Q: The starting design is a nanobody against a DUF1902 domain-containing protein from Alphaproteobacteria.

The target sequence is MAEDFYVKAIWDPEAGVWCSESNIVGLVLETATLGEFENLARHFAPELLAENVGVHGAIPVRFEAAGGFDVIAA

The nanobody sequence is QVQLVESGGGMVQPGGSLRLSCAASGFPFRDYLLSWVRRAPGKGPEWVSTIFRLSGRTNYADSVKGRFTISRDNAKNTLYLQMNSLKPEDTALYYCAASDNGPYASHWGQGTQVTVSS

Predicted complex (target, then binder):
């Protein structure tokens, strides 16, 4: 049975980085931008799924991002 | 030469506690993201917890939240996992893993066995 794989990007406002939470073993990220986060997750997830989890082929991965931002209103 | 050596495993009754350690050498420990991963008999690897370098943030798999606590001591190059309220389903070989700036469990130890049985 295929496992439901997920990658969550969680913004840490104190450190100013996006931190990963994922059941893809080895997918551990800390990036400055969400774009960079997604690019790295997409780039490395296939290798990690094959090498660390032992799954191959077309594998759906649920992506979630949770964060916020401050603005300065003039 | 990168080395990660886990210790602190053992046999414990349900409801008990253990503290795992992971001694690291051969890399700039404070600059690495650190994780615990476990492998139960007959199952594939399962992510347990991660501690981040920049944020100090800790994340846990739902199955261990509220029971396990990950921590690091950068002065001692050591990663810890405090495991409380242990259950039989926590029985597994526990590995520590390190990643410097990418999503790679290319560095991990040999594991330490945790057995929870009455």
């Amino acid at each position: 049975m295929a496992e439901d794989f997920y990658v969550k990007a969680i913004w840490d406002p104190e450190a100013g980085v996006w931190c990963s939470e994922s059941n893809i073993v080895g997918l551990v990220l800390e990036t400055a931008t969400l774009g960079e986060f997604e690019n790295l997750a997409r780039h490395f997830a296939p290798e990690l799924l094959a090498e660390n989890v032992g799954v191959h082929g077309a594998i759906p991965v649920r992506f979630e991002a949770a964060g916020g931002f401050d603005v300065i209103a003039a | 030469q990168v080395q990660l050596v886990e210790s602190g495993g053992g046999m414990v009754q349900p409801g008990g506690s253990l503290r795992l350690s992971c001694a690291a050498s051969g890399f700039p420990f404070r600059d690495y993201l650190l994780s615990w991963v476990r492998r139960a008999p007959g199952k594939g690897p399962e992510w347990v917890s991660t501690i981040f370098r920049l944020s100090g943030r800790t994340n846990y798999a739902d199955s261990v939240k509220g029971r396990f606590t990950i921590s690091r001591d950068n002065a001692k190059n050591t990663l810890y996992l405090q495991m409380n309220s242990l259950k039989p389903e926590d029985t597994a070989l526990y590995y520590c893993a390190a990643s410097d700036n990418g999503p790679y469990a290319s560095h991990w130890g040999q594991g330490t066995q945790v057995t929870v049985s009455s």

How does it sit on the target?

A: All structures and outcomes here are computed rather than measured, with each effect judged by comparing predicted interfaces. Numbering is sequential along each chain and follows no antibody scheme.

The nanobody's CDR2 lies against the target strands carrying I10, C19 to E21, and E30. CDR3 reaches target G26, L29 and the helix residue F44. CDR1 meets target V28 in a loop, while the framework rests on target V25 and E21. This design is our first reference, and any candidate that improves on the reference replaces it.

Q: What does S35R do? In CDR1, S35 only grazes target V28.

A: It is expected to reduce affinity sharply, and the model cannot place the nanobody reliably. There is probably too little room for a long, charged side chain.

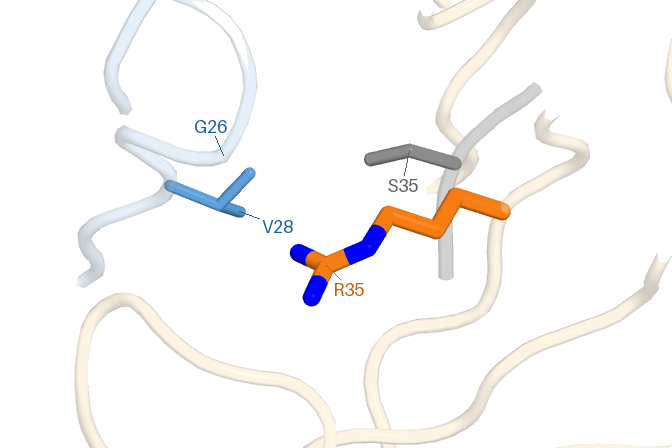
S35R is shown near target G26 and V28, with the old side chain gray, the new one orange and target residues blue. The close-ups each come from a single predicted structure, whose polar contacts are dashed; the text counts only contacts that most of the models share.

Q: What about L33V with L54H? L33 touches target V28, while L54 lies against target E30 and makes a backbone hydrogen bond to it.

A: Predicted affinity rises, and both mutations enter the reference. V33 still touches target V28, now joined by the nanobody's S99. H54 trades the E30 contacts for target A15, and S55 stops packing against target D12. The smaller valine may let the target loop settle closer, but neither mutation can be credited alone.

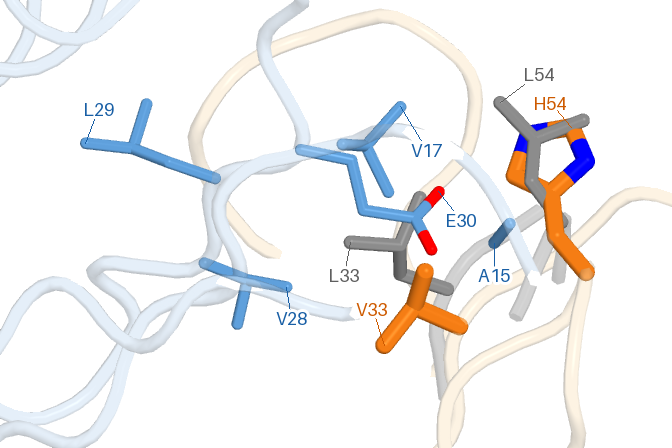
L33V and L54H are shown with target A15, V17, V28, L29 and E30.

Q: R53 forms a salt bridge with target E30. N59 hydrogen-bonds to the backbone of target S20 and touches E21. How do R53Y and N59K fare?

A: This candidate is predicted to bind far worse, with no dependable placement. Tyrosine cannot supply the charge pair, and lysine may be too long for the backbone bond, so either could be responsible.

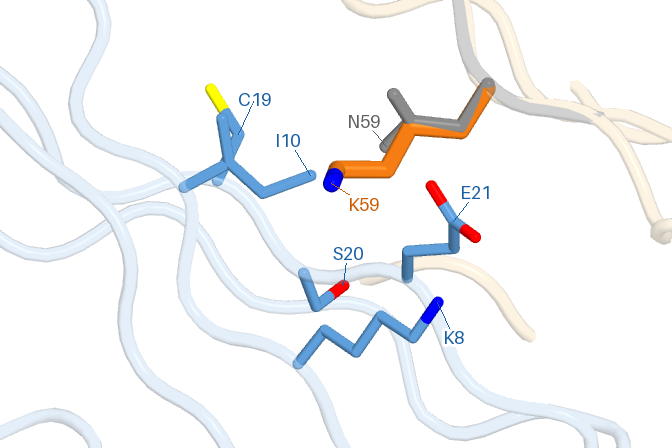
N59K is laid onto the reference pose beside target K8, I10, C19, S20 and E21.

Q: And F52V with Y104I? F52 covers target C19, S20 and E30, and Y104 now leans on target F44 and L48.

A: The pair is predicted to be very harmful, leaving the binding geometry uncertain. Smaller, branched side chains probably cannot cover the same surface as the rings.

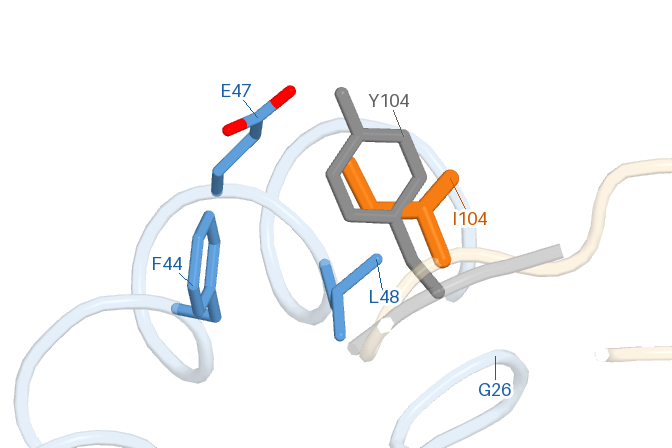
Y104I appears with target G26, F44, E47 and L48.

Q: Suppose R53N and N59Y replace the salt bridge to target E30 and the residue bonded to target S20?

A: Predicted affinity falls steeply, and no clear arrangement emerges. Asparagine is short and neutral, while tyrosine may crowd the target strand, though their effects cannot be separated.

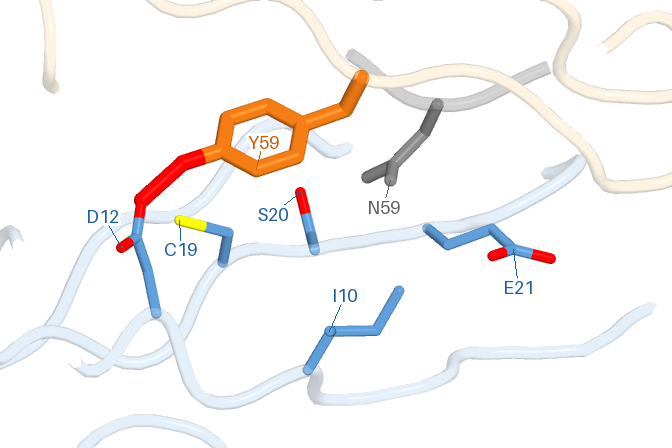
N59Y is drawn with target I10, D12, C19, S20 and E21.

Q: What does F52L do alone, at the patch formed by target C19, S20 and E30?

A: By the model, the nanobody is much less likely to bind, and its position is unresolved. Since leucine is also hydrophobic, the patch seems to need phenylalanine's size or flat shape.

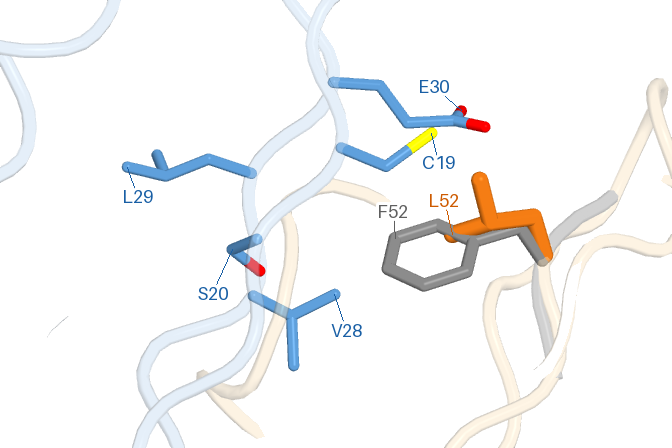
F52L is overlaid on the reference pose with target C19, S20, V28, L29 and E30.

Q: How about Y104H, where tyrosine meets target F44 and L48?

A: It is predicted to be harmless but no better, so the reference keeps Y104. Histidine holds both contacts and adds target E47. A smaller ring apparently covers this helix well enough.

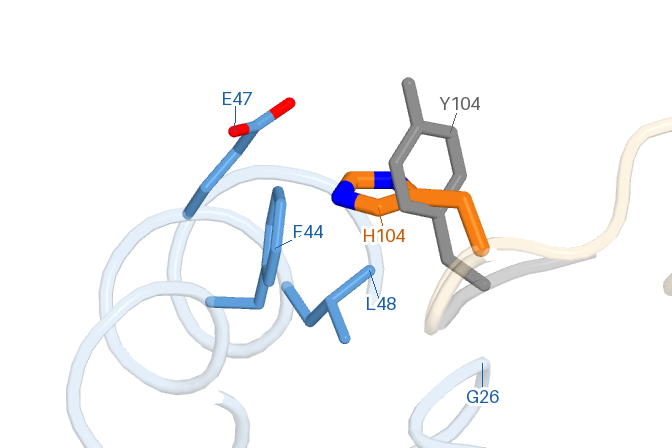
Y104H is shown beside target G26, F44, E47 and L48.

Q: And F52A, which removes the ring lying over target C19, S20 and E30?

A: It is expected to reduce affinity greatly. No trustworthy complex results, plausibly because a methyl group leaves the patch uncovered.

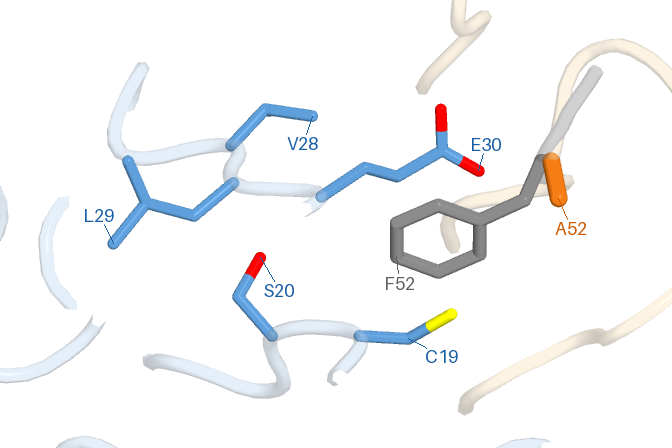
F52A is placed on the reference pose near target C19, S20, V28, L29 and E30.

Q: What if F52M at that patch comes with S99Y, whose serine touches target V28?

A: The candidate is predicted to bind much worse, and its contacts cannot be assigned. Flexible methionine may be a poor substitute for a ring, and tyrosine may crowd the target loop.

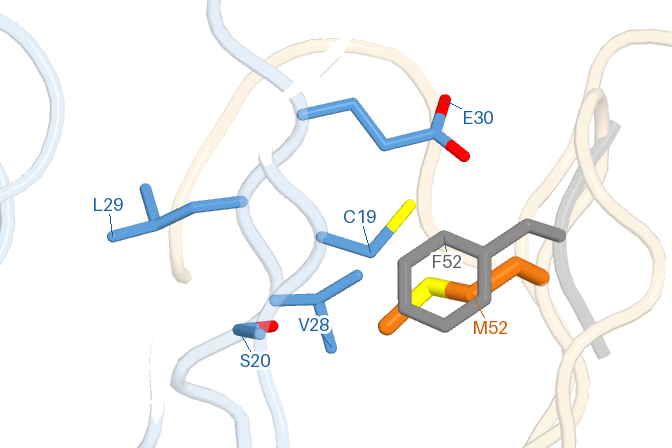
F52M appears with target C19, S20, V28, L29 and E30.

Q: How does N59K fare with P103I? N59 bonds to target S20, while P103 touches target F44 and shares a backbone hydrogen bond with target V28.

A: Together they are predicted to be strongly harmful, with no settled pose. Proline may hold CDR3 in shape for backbone pairing, but losing N59 could also account for the drop.

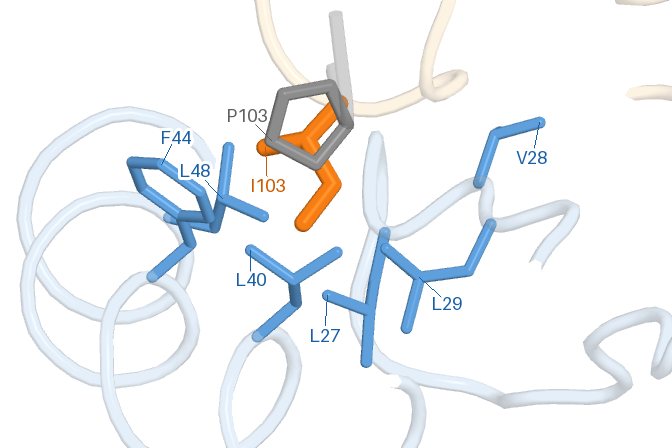
P103I is drawn among target L27, V28, L29, L40, F44 and L48.

Q: Consider G102W with Y104L. G102 just brushes target V28, and Y104 rests on target F44 and L48.

A: Predicted affinity is about unchanged, and the reference stands. W102 finds no lasting partner, while L104 keeps both helix contacts. Position 104 therefore appears not to require a ring.

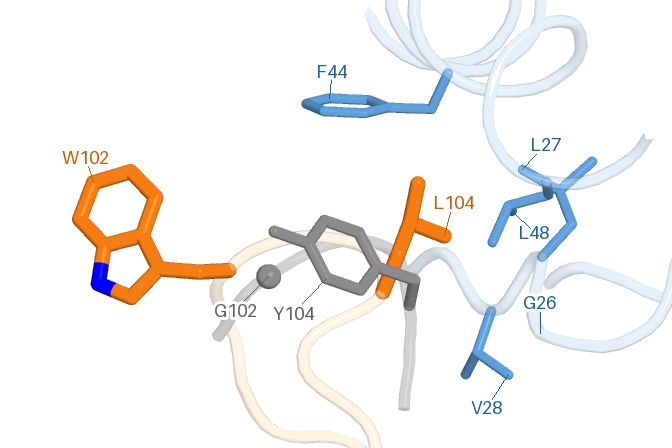
G102W and Y104L are shown with target G26, L27, V28, F44 and L48.

Q: What about H54N and R57W? H54 touches target A15, and R57 lies across target I10, D12 and C19.

A: They are expected to enhance affinity, and this candidate becomes the reference. W57 touches the same residues as arginine, N54 has no steady contact, and the nanobody's A105 gains a backbone hydrogen bond with target G26. The broad tryptophan ring may suit the nonpolar target I10 and C19 better, although neither mutation is seen alone.

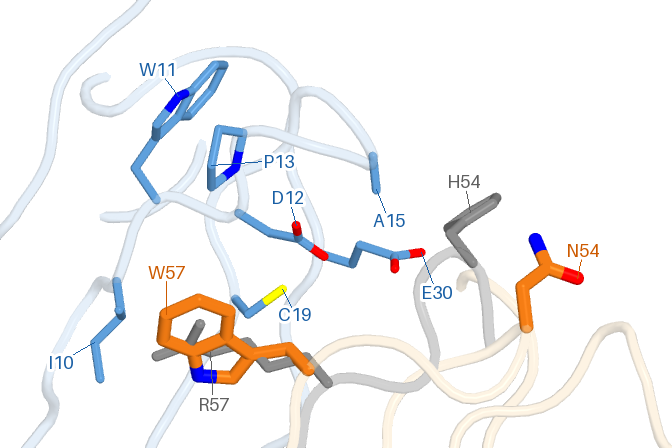
H54N and R57W appear with target I10, W11, D12, P13, A15, C19 and E30.

Q: And R53N with G102I? R53 still pairs with target E30, and G102 skims target V28.

A: This candidate is far less likely to bind, by the model. N53 hardly reaches target E30, and I102 has no stable partner. Elsewhere, P45 leaves target V25, Y104 leaves target L48, and P103 loses its bond to target V28. The missing salt bridge may loosen the interface, and isoleucine may also distort CDR3.

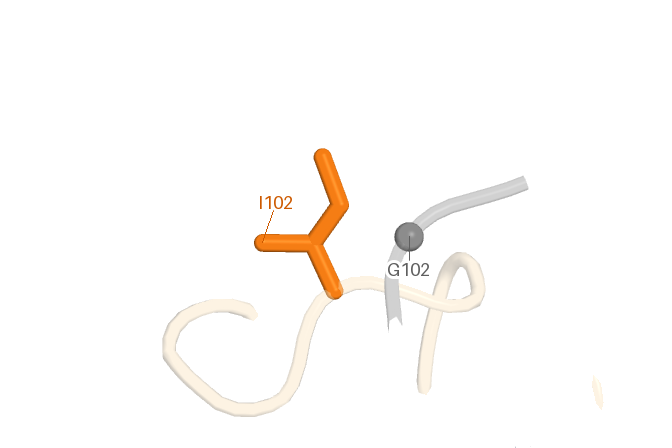
G102I is shown with no target residue near enough to draw.

Q: What does R53Q alone do at the salt bridge with target E30?

A: Predicted affinity falls, so R53 stays. Glutamine still hydrogen-bonds to target E30, which suggests that arginine's positive charge supplies something a neutral bond cannot.

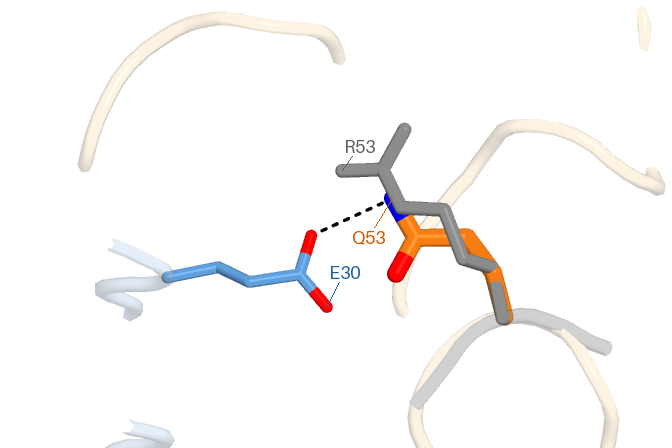
R53Q is drawn beside target E30.

Q: How about A105L? In CDR3, A105 pairs its backbone with that of target G26.

A: It is predicted to be helpful and joins the reference. L105 keeps the bond and also nestles against target G26 and V28, while P103 gains contact with target L29. Leucine probably adds nonpolar surface where the backbone is already anchored.

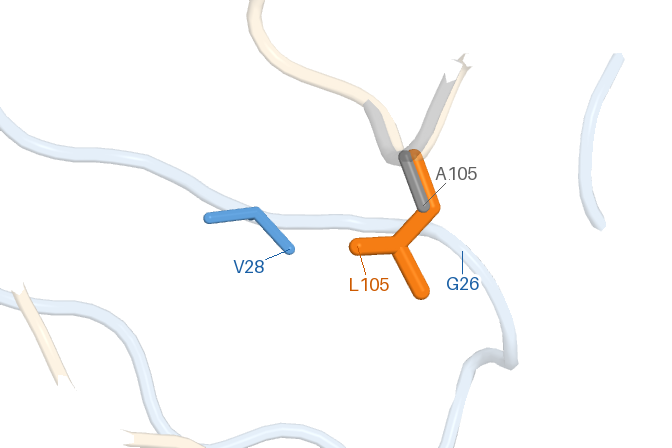
A105L is shown with target G26 and V28.

Q: What happens with F52A and P103Y? F52 covers target C19, S20 and E30, while P103 bonds to target V28 and touches L29 and F44.

A: The candidate is predicted to bind far worse and is not kept. A52 scarcely meets target E30. Y103 retains the backbone bond and target F44, but touches target L40 in place of L29. W57 leaves target I10 and hydrogen-bonds to E30, and S55 loses target E14. Given the effect of F52A alone, the missing ring is probably enough to explain this.

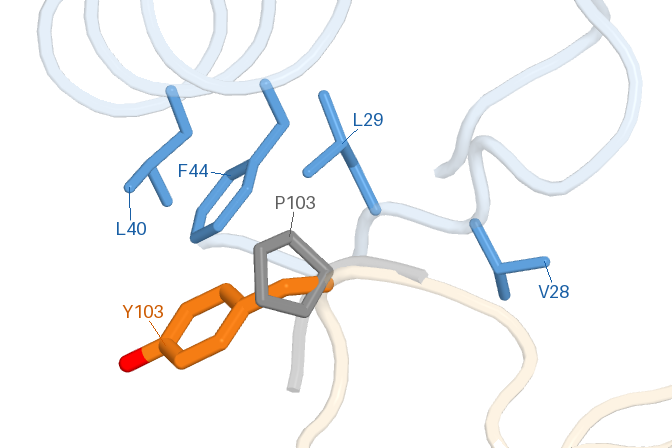
P103Y appears with target V28, L29, L40 and F44.

Q: Which design ranks highest overall?

A: The one carrying L33V, L54N, R57W and A105L, which is predicted to bind far better than the start. Its interface is modelled with confidence, and here N54 touches target A15 and hydrogen-bonds to target E30.

Its sequence is QVQLVESGGGMVQPGGSLRLSCAASGFPFRDYVLSWVRRAPGKGPEWVSTIFRNSGWTNYADSVKGRFTISRDNAKNTLYLQMNSLKPEDTALYYCAASDNGPYLSHWGQGTQVTVSS

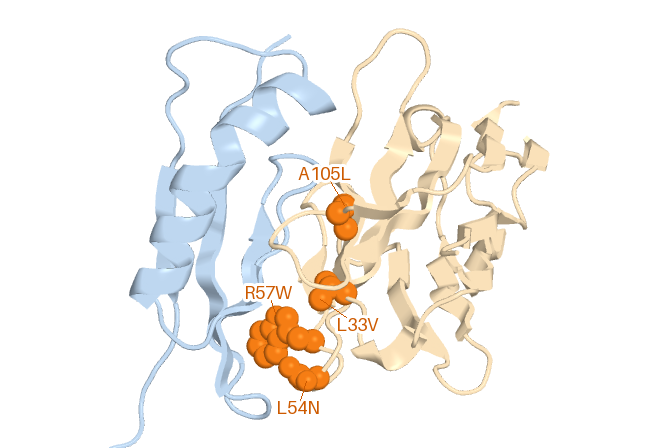
The whole final complex shows the target in pale blue and the nanobody in pale orange, with side chains that differ from the start as orange spheres.

Q: What does this target want from a binder?

A: The predictions favor a nanobody with phenylalanine at 52 over target C19, S20 and E30, and a positively charged arginine at 53 paired with target E30. They favor CDR3 backbone bonds to target G26 and V28, with a hydrophobic leucine at 105 covering that loop. V33, N54 and the broad ring of W57 are supported only by paired mutations, as is keeping N59 and P103. Position 104 is more tolerant, with tyrosine, histidine or leucine able to meet target F44 and L48. The predictions argue against smaller or non-aromatic side chains at 52, neutral ones at 53, and a bulky, charged arginine at 35.